Interviewer: The target is a DUF721 domain-containing protein from Spirochaetota, and the binder is a nanobody.
Target sequence: MSLDFRKSLIFIKFNVMEIIRSTLFDLLNKKGFYEKILELDAVEIYNDLVKNQFSALKESKAVGINKGLLTVHAPDSVLNYEVFVHKRALIQKINQILGKKLVNDIIVRIGG
Starting binder sequence: QVKLQESGGGLVQPGGSLRLSCASSVPVFSIYAMGWYRQAPGKQRELVAGIASNGRTYYADSVKGRFTISRDDAKNTVFLQMNSLTTEDTAVYYCNAVEVDDYGPTDYWGQGTQVTVSS
Both the structures and the effects discussed here were computed, the effects from scores of the modelled interface, and nothing was measured in an experiment.

Interviewer: The starting design is the first incumbent. Say we engineer Y103R into the binder. Gain, loss, or no real change in binding?

Designer: Loss, and a large one, by prediction. Numbering runs sequentially along each chain, which puts Y103 in CDR3. In the incumbent it makes only a slight contact with the target's A89. With R103 the model no longer settles on a trustworthy complex, so no new contacts can be read. One possible reason is that arginine swaps an aromatic ring for a positive charge, near a stretch of target that already holds K87 and R88. The incumbent keeps Y103.

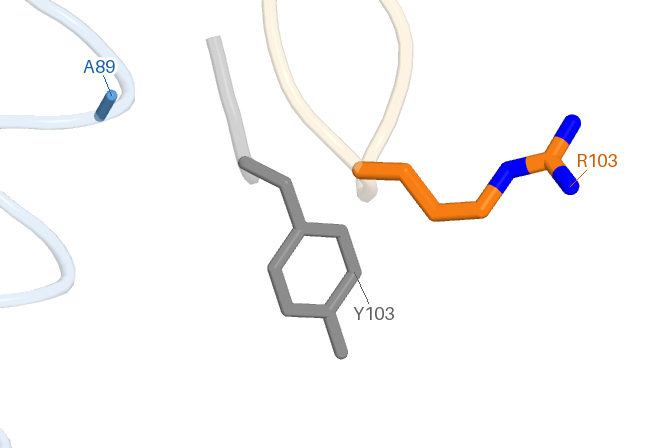
Y103R in close-up, old side chain gray and new one orange, laid onto the earlier design's pose beside target residue A89 in blue. The close-ups each come from a single predicted structure, whose polar contacts are dashed; the text goes by what most predictions agree on, which may be fewer bonds.

Interviewer: Could you give me your best estimate of whether Y32T strengthens, weakens or preserves binding to the target?

Designer: Weakens, by this estimate, and by a lot. Y32 sits in CDR1, where its side chain hydrogen-bonds to the backbone of the target's F84 and its ring lies against F84 itself. The T32 variant gives no reliable complex. Threonine is small and has no aromatic ring, so it probably cannot cover F84 as tyrosine does. Y32 stays.

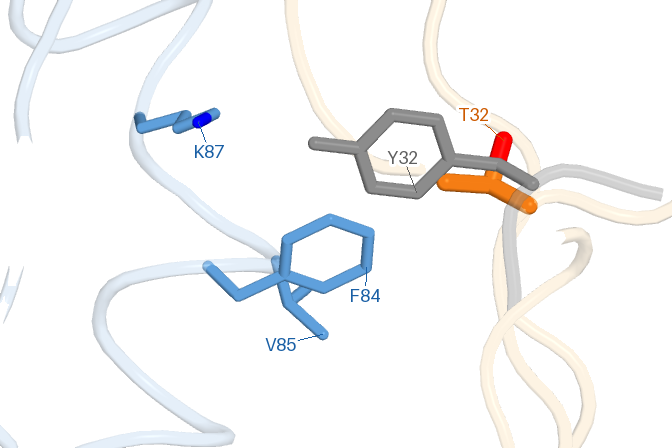
Y32T in close-up, with target residues F84, V85 and K87.

Interviewer: We are deciding which designs to keep. Should the P105S variant bind the target worse than the incumbent?

Designer: No, about the same, as predicted. P105, in CDR3, rests against the target's H86. S105 gives that up for a faint touch on V85. Elsewhere in the binder, M34 gains a backbone hydrogen bond to the target's Y81, and Y37 gains a hydrogen bond to E82. Those gains may offset the lost proline contact. With no predicted advantage, the substitution is not carried forward, and the starting design remains the incumbent.

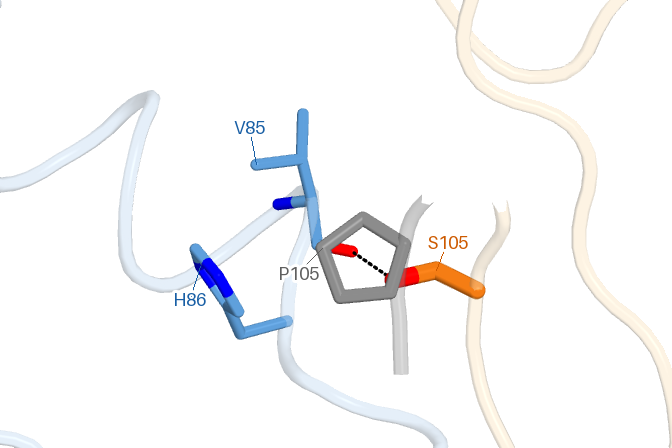
P105S in close-up, with target residues V85 and H86.

Interviewer: What is the expected affinity change for the R56H variant?

Designer: An increase, a plain one. R56 is in CDR2 and only grazes the target's N80. H56 makes no steady contact with the target at all, so the contacts don't explain the predicted gain. Histidine is smaller than arginine and less strongly charged, and perhaps a bulky positive side chain is simply a poor fit here. The substitution is kept, so the incumbent now carries H56.

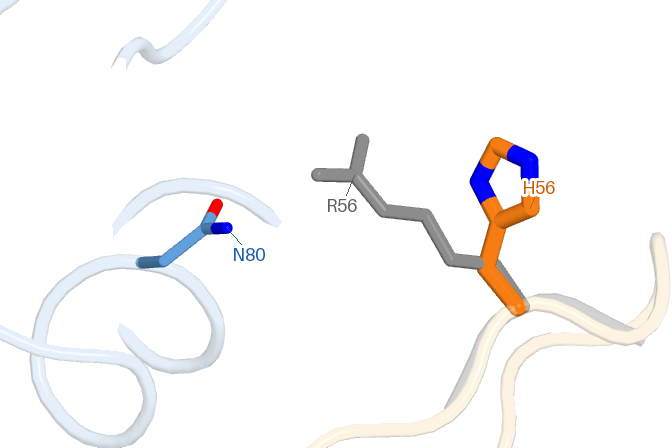
R56H in close-up, with target residue N80.

Interviewer: Now put F29S into that incumbent. Gain, loss, or no real change?

Designer: No real change, the model suggests. F29 is in CDR1 and has no steady contact with the target, and neither does S29. Trading a large aromatic side chain for a small polar one therefore alters nothing visible at the interface, which fits the flat prediction. The incumbent keeps F29.

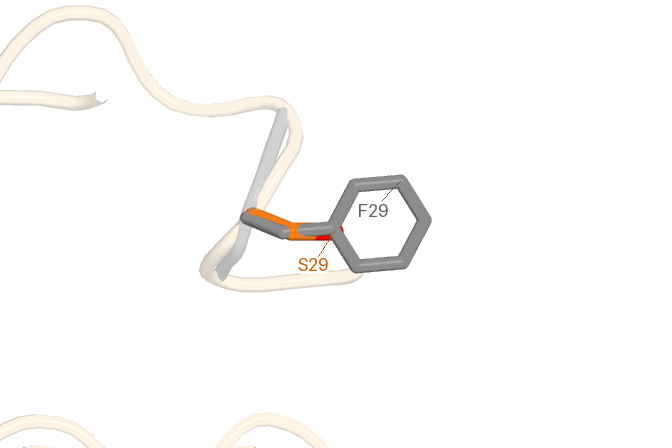
F29S in close-up, with no target residue close enough to be drawn.

Interviewer: Back to CDR1, then. Does Y32F strengthen, weaken or preserve binding, by your best estimate?

Designer: It weakens binding, by this estimate, and heavily. This is a narrow test, because phenylalanine keeps the aromatic ring and loses only tyrosine's hydroxyl. Without the hydroxyl, the side chain can no longer hydrogen-bond to the backbone of F84. The predicted complex also stops being dependable. The likely inference is that the ring alone is not enough at this position. Y32 stays.

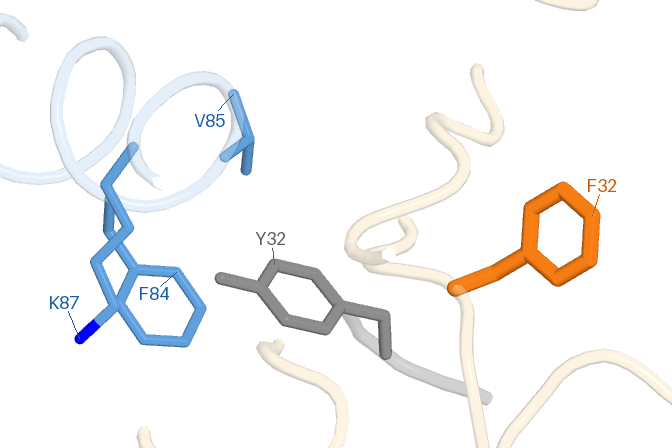
Y32F in close-up, with target residues F84, V85 and K87.

Interviewer: Next is a pair in CDR2, Y58F with Y59W. Should that variant bind worse than the incumbent?

Designer: No, it should bind better, by a plain margin in the prediction. Y58 lies against the target's N80, Y81 and F84, and F58 covers the same three residues. Position 59 holds a hydrogen bond from its own backbone to S77, and that bond is there with either side chain. The listed contacts are thus unchanged and don't account for the gain. Both positions stay aromatic, which at least fits the contacts being preserved. Since the two substitutions came together, neither can be given the credit. Both are carried forward, so the incumbent now has H56, F58 and W59.

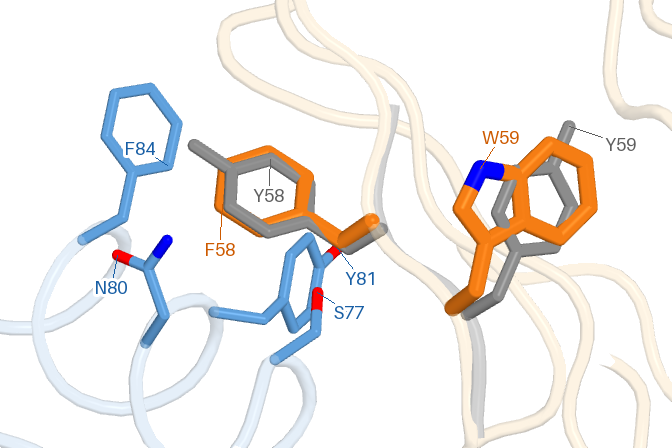
Y58F and Y59W in close-up, with target residues S77, N80, Y81 and F84.

Interviewer: What affinity change do you expect from Y32W combined with W59L?

Designer: A decrease, and a large one. The contacts alone would not suggest it. W32 still hydrogen-bonds to the backbone of F84 and still lies against F84, while adding K87. L59 keeps the backbone hydrogen bond to S77. V100, in CDR3, even picks up a contact with the target's R88. What both positions lose is their original aromatic side chain, one replaced by a larger ring system and the other by an aliphatic group. The prediction can't say which change does the damage. Neither is adopted.

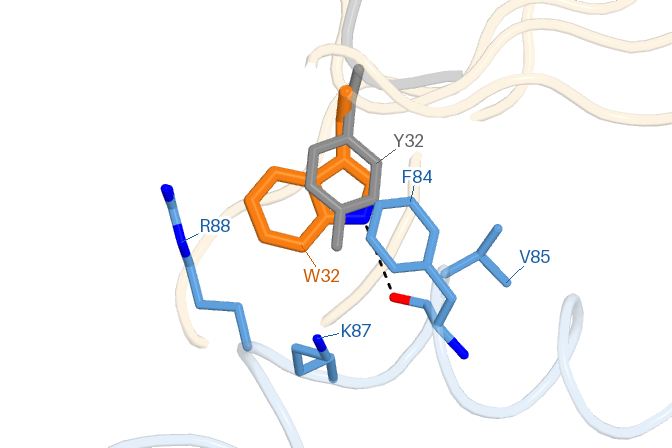
The Y32W, W59L variant in close-up at position 32, with target residues F84, V85, K87 and R88.

Interviewer: Say F58L goes into the binder. Gain, loss, or no real change?

Designer: Loss, again a large one in the prediction. F58 sits against N80, Y81 and F84 of the target, two of which are aromatic. The L58 variant yields no complex the model trusts. Leucine is hydrophobic too, so greasiness by itself does not seem to be enough, and the flat aromatic ring probably matters. F58 remains in the incumbent.

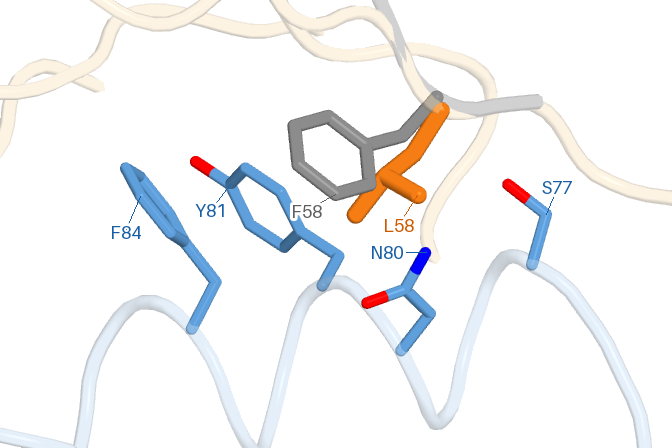
F58L in close-up, laid onto the earlier design's pose, with target residues S77, N80, Y81 and F84.

Interviewer: And D101Y: does it strengthen, weaken or preserve binding?

Designer: Weakens, by this estimate, and severely. D101 is a CDR3 residue with light contacts to the target's R88 and A89. With Y101 in its place, the modelled complex is too uncertain to interpret. The substitution removes a negative charge close to a positively charged arginine, which is a plausible reason for the loss. D101 is retained.

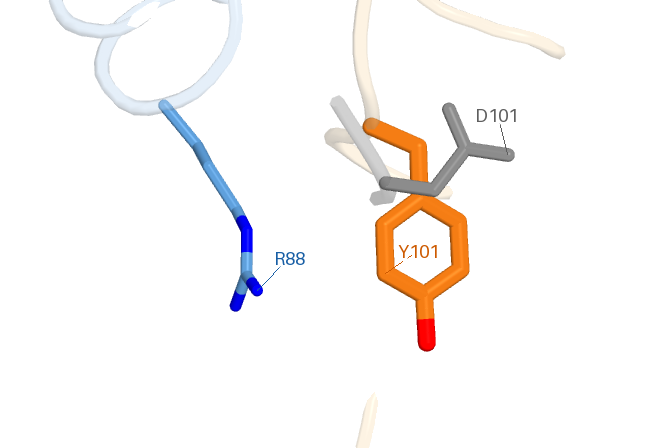
D101Y in close-up, with target residue R88.

Interviewer: We need to know whether to keep a Y32E variant. Should it bind worse than the incumbent?

Designer: Yes, much worse, according to the model. E32 loses the hydrogen bond to the backbone of F84 and is left with only a marginal touch on F84. V100 gains a contact with R88, but that evidently doesn't compensate. Glutamate puts a charged, non-aromatic group against an aromatic target residue, a poor match in polarity. The incumbent still has Y32.

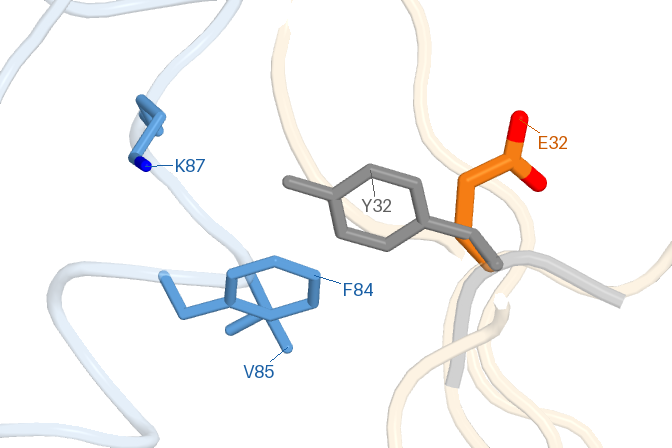
Y32E in close-up, with target residues F84, V85 and K87.

Interviewer: What is the expected change for Y103V together with P105S?

Designer: A decrease, and a large one. V103 trades the slight contact with A89 for an equally slight one with Q92. S105 leaves H86 and only brushes V85. Nearby, the binder's D102 loses its contact with Q92, while V100 gains one with R88. The loss of the D102 contact and of the proline's hold on H86 may both contribute. P105S alone looked neutral in the starting design, but the incumbent has changed since then, so that result can't be used to pin the blame on Y103V. Neither substitution is carried forward.

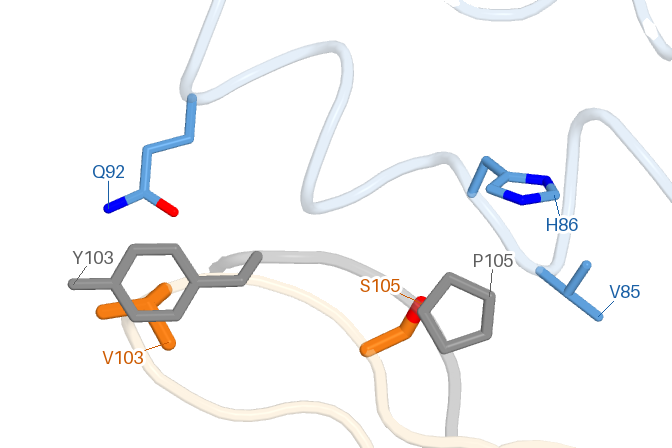
Y103V and P105S in close-up, with target residues V85, H86 and Q92.

Interviewer: Say we engineer A33P into CDR1. Gain, loss, or no real change?

Designer: Loss, predicted to be large. A33 is a small residue lying against the target's Y81. The P33 variant has no dependable predicted complex, so its contacts can't be compared. Proline is bulkier than alanine, and there may be little room for it beside Y81. A33 stays.

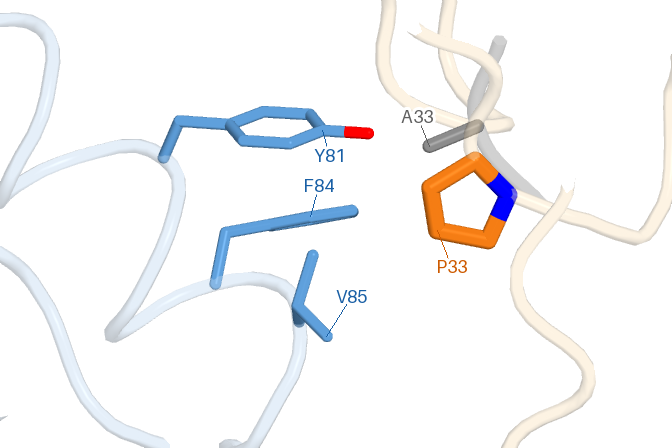
A33P in close-up, with target residues Y81, F84 and V85.

Interviewer: Position 56 comes up again, with H56Q. Strengthens, weakens or preserves binding?

Designer: Strengthens, by this estimate, by a plain margin. In the incumbent, H56 grazes N80. Q56 grazes N80 and F84. That is a small addition, too small to explain the predicted gain with any confidence. Glutamine is polar and uncharged, which may suit this edge of the interface. The substitution is adopted, and the incumbent now carries Q56, F58 and W59.

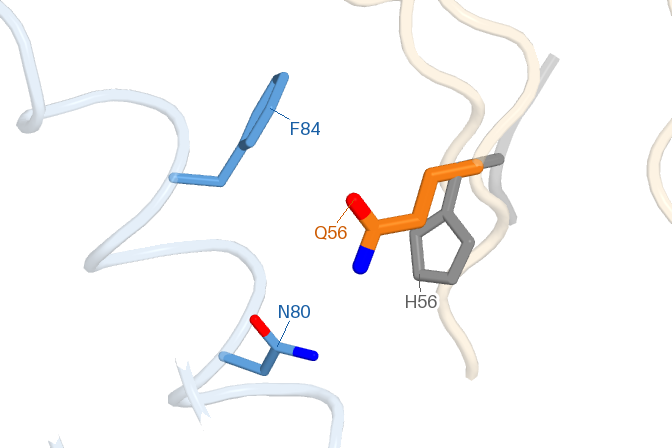
H56Q in close-up, with target residues N80 and F84.

Interviewer: P105S returns, alone, in this newer incumbent. Should it bind worse?

Designer: Yes, and by a wide margin in the prediction, unlike in the starting design. S105 again swaps the contact with H86 for a faint one with V85. This time D102 also loses its salt bridge with the target's R88 and its contact with Q92. A33 gains a contact with F84 and V100 gains one with R88, but the balance is still poor. Losing an opposite-charge pair is the likeliest reason, and the starting design did not have that salt bridge to lose. P105 is kept.

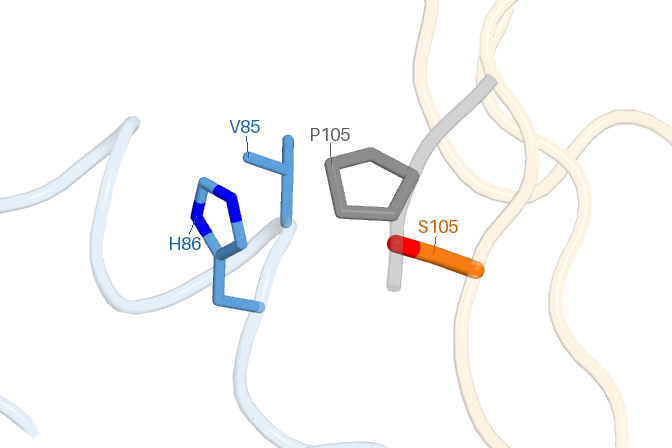
P105S in close-up in the newer incumbent, with target residues V85 and H86.

Interviewer: What affinity change would you expect from W59Q?

Designer: A decrease, a large one. W59 hydrogen-bonds to S77 through its backbone and now also lies against S77 with its side chain. The Q59 variant gives no complex worth reading. Glutamine lacks the broad aromatic surface of tryptophan, which probably costs the side-chain contact. W59 remains.

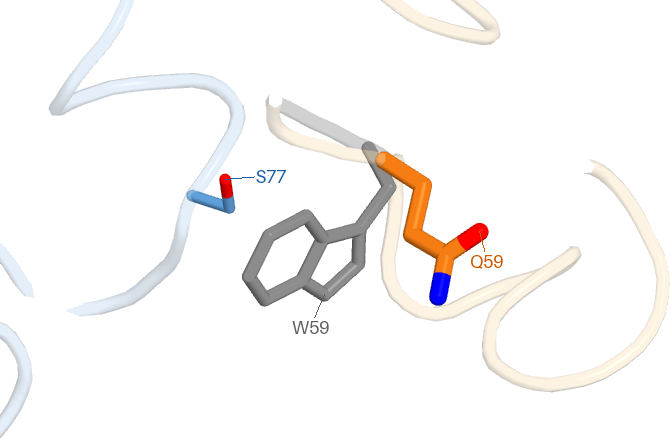
W59Q in close-up, laid onto the earlier design's pose, with target residue S77.

Interviewer: Say N96Y goes in. Gain, loss, or no real change?

Designer: Loss, once more a large one by prediction. N96, at the start of CDR3, only skims the target's Y81. With Y96 the model finds no convincing complex. Tyrosine is much larger than asparagine, so crowding is a reasonable guess. The incumbent keeps N96.

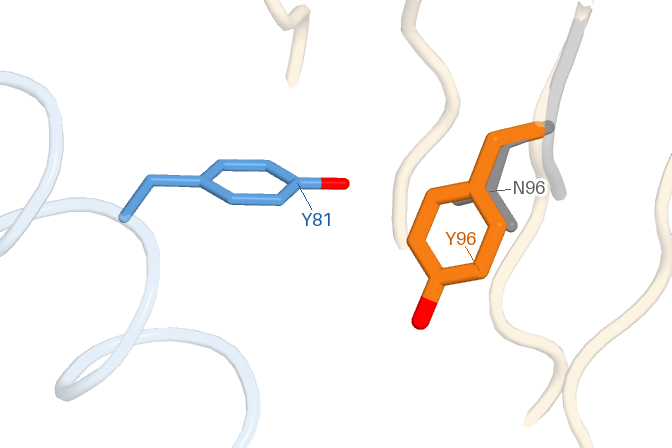
N96Y in close-up, laid onto the earlier design's pose, with target residue Y81.

Interviewer: Which design is the overall best, then?

Designer: The one carrying R56Q, Y58F and Y59W relative to the start. It is predicted to bind far better than the starting design, and its modelled interface is a confident one.
Final binder sequence: QVKLQESGGGLVQPGGSLRLSCASSVPVFSIYAMGWYRQAPGKQRELVAGIASNGQTFWADSVKGRFTISRDDAKNTVFLQMNSLTTEDTAVYYCNAVEVDDYGPTDYWGQGTQVTVSS

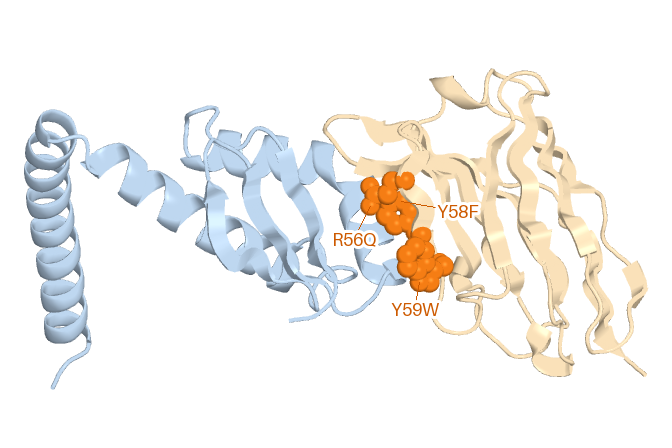
The whole final complex, target pale blue and binder pale orange, with the side chains that differ from the start shown as orange spheres.

Interviewer: What does this target want from a binder?

Designer: The predictions favor an aromatic, mostly uncharged surface against the helical stretch around Y81, F84 and V85, with acidic residues reaching R88.

Position 32 should stay tyrosine. Threonine, phenylalanine and glutamate all fail there, and tryptophan fails alongside a second change, so both the ring and the hydroxyl seem to count. Position 58 needs an aromatic side chain: phenylalanine serves well and leucine does not. Tryptophan suits position 59 and glutamine doesn't, while leucine was seen only in a losing pair. The shares of F58 and W59 in their joint gain remain unknown.

Position 33 favors small alanine over proline, and position 96 favors asparagine over bulky tyrosine. At 56, histidine is predicted to beat arginine and glutamine to beat histidine, though contacts don't show why.

In CDR3, keep D101 near R88, and D102 for its salt bridge to R88 and its contact with Q92. Keep P105 as well, because its value appears once that salt bridge is in place. Y103 is best left alone: arginine fails there, and valine was tried only together with P105S. Position 29 looks free to vary.

What to avoid is losing the aromatic ring at 32 or 58, putting a charge at 32, adding bulk at 33 or 96, and removing the acid at 101. One flaw may remain: the binder's D61 sits close to the target's D76, a like-charge pair that none of these variants tests.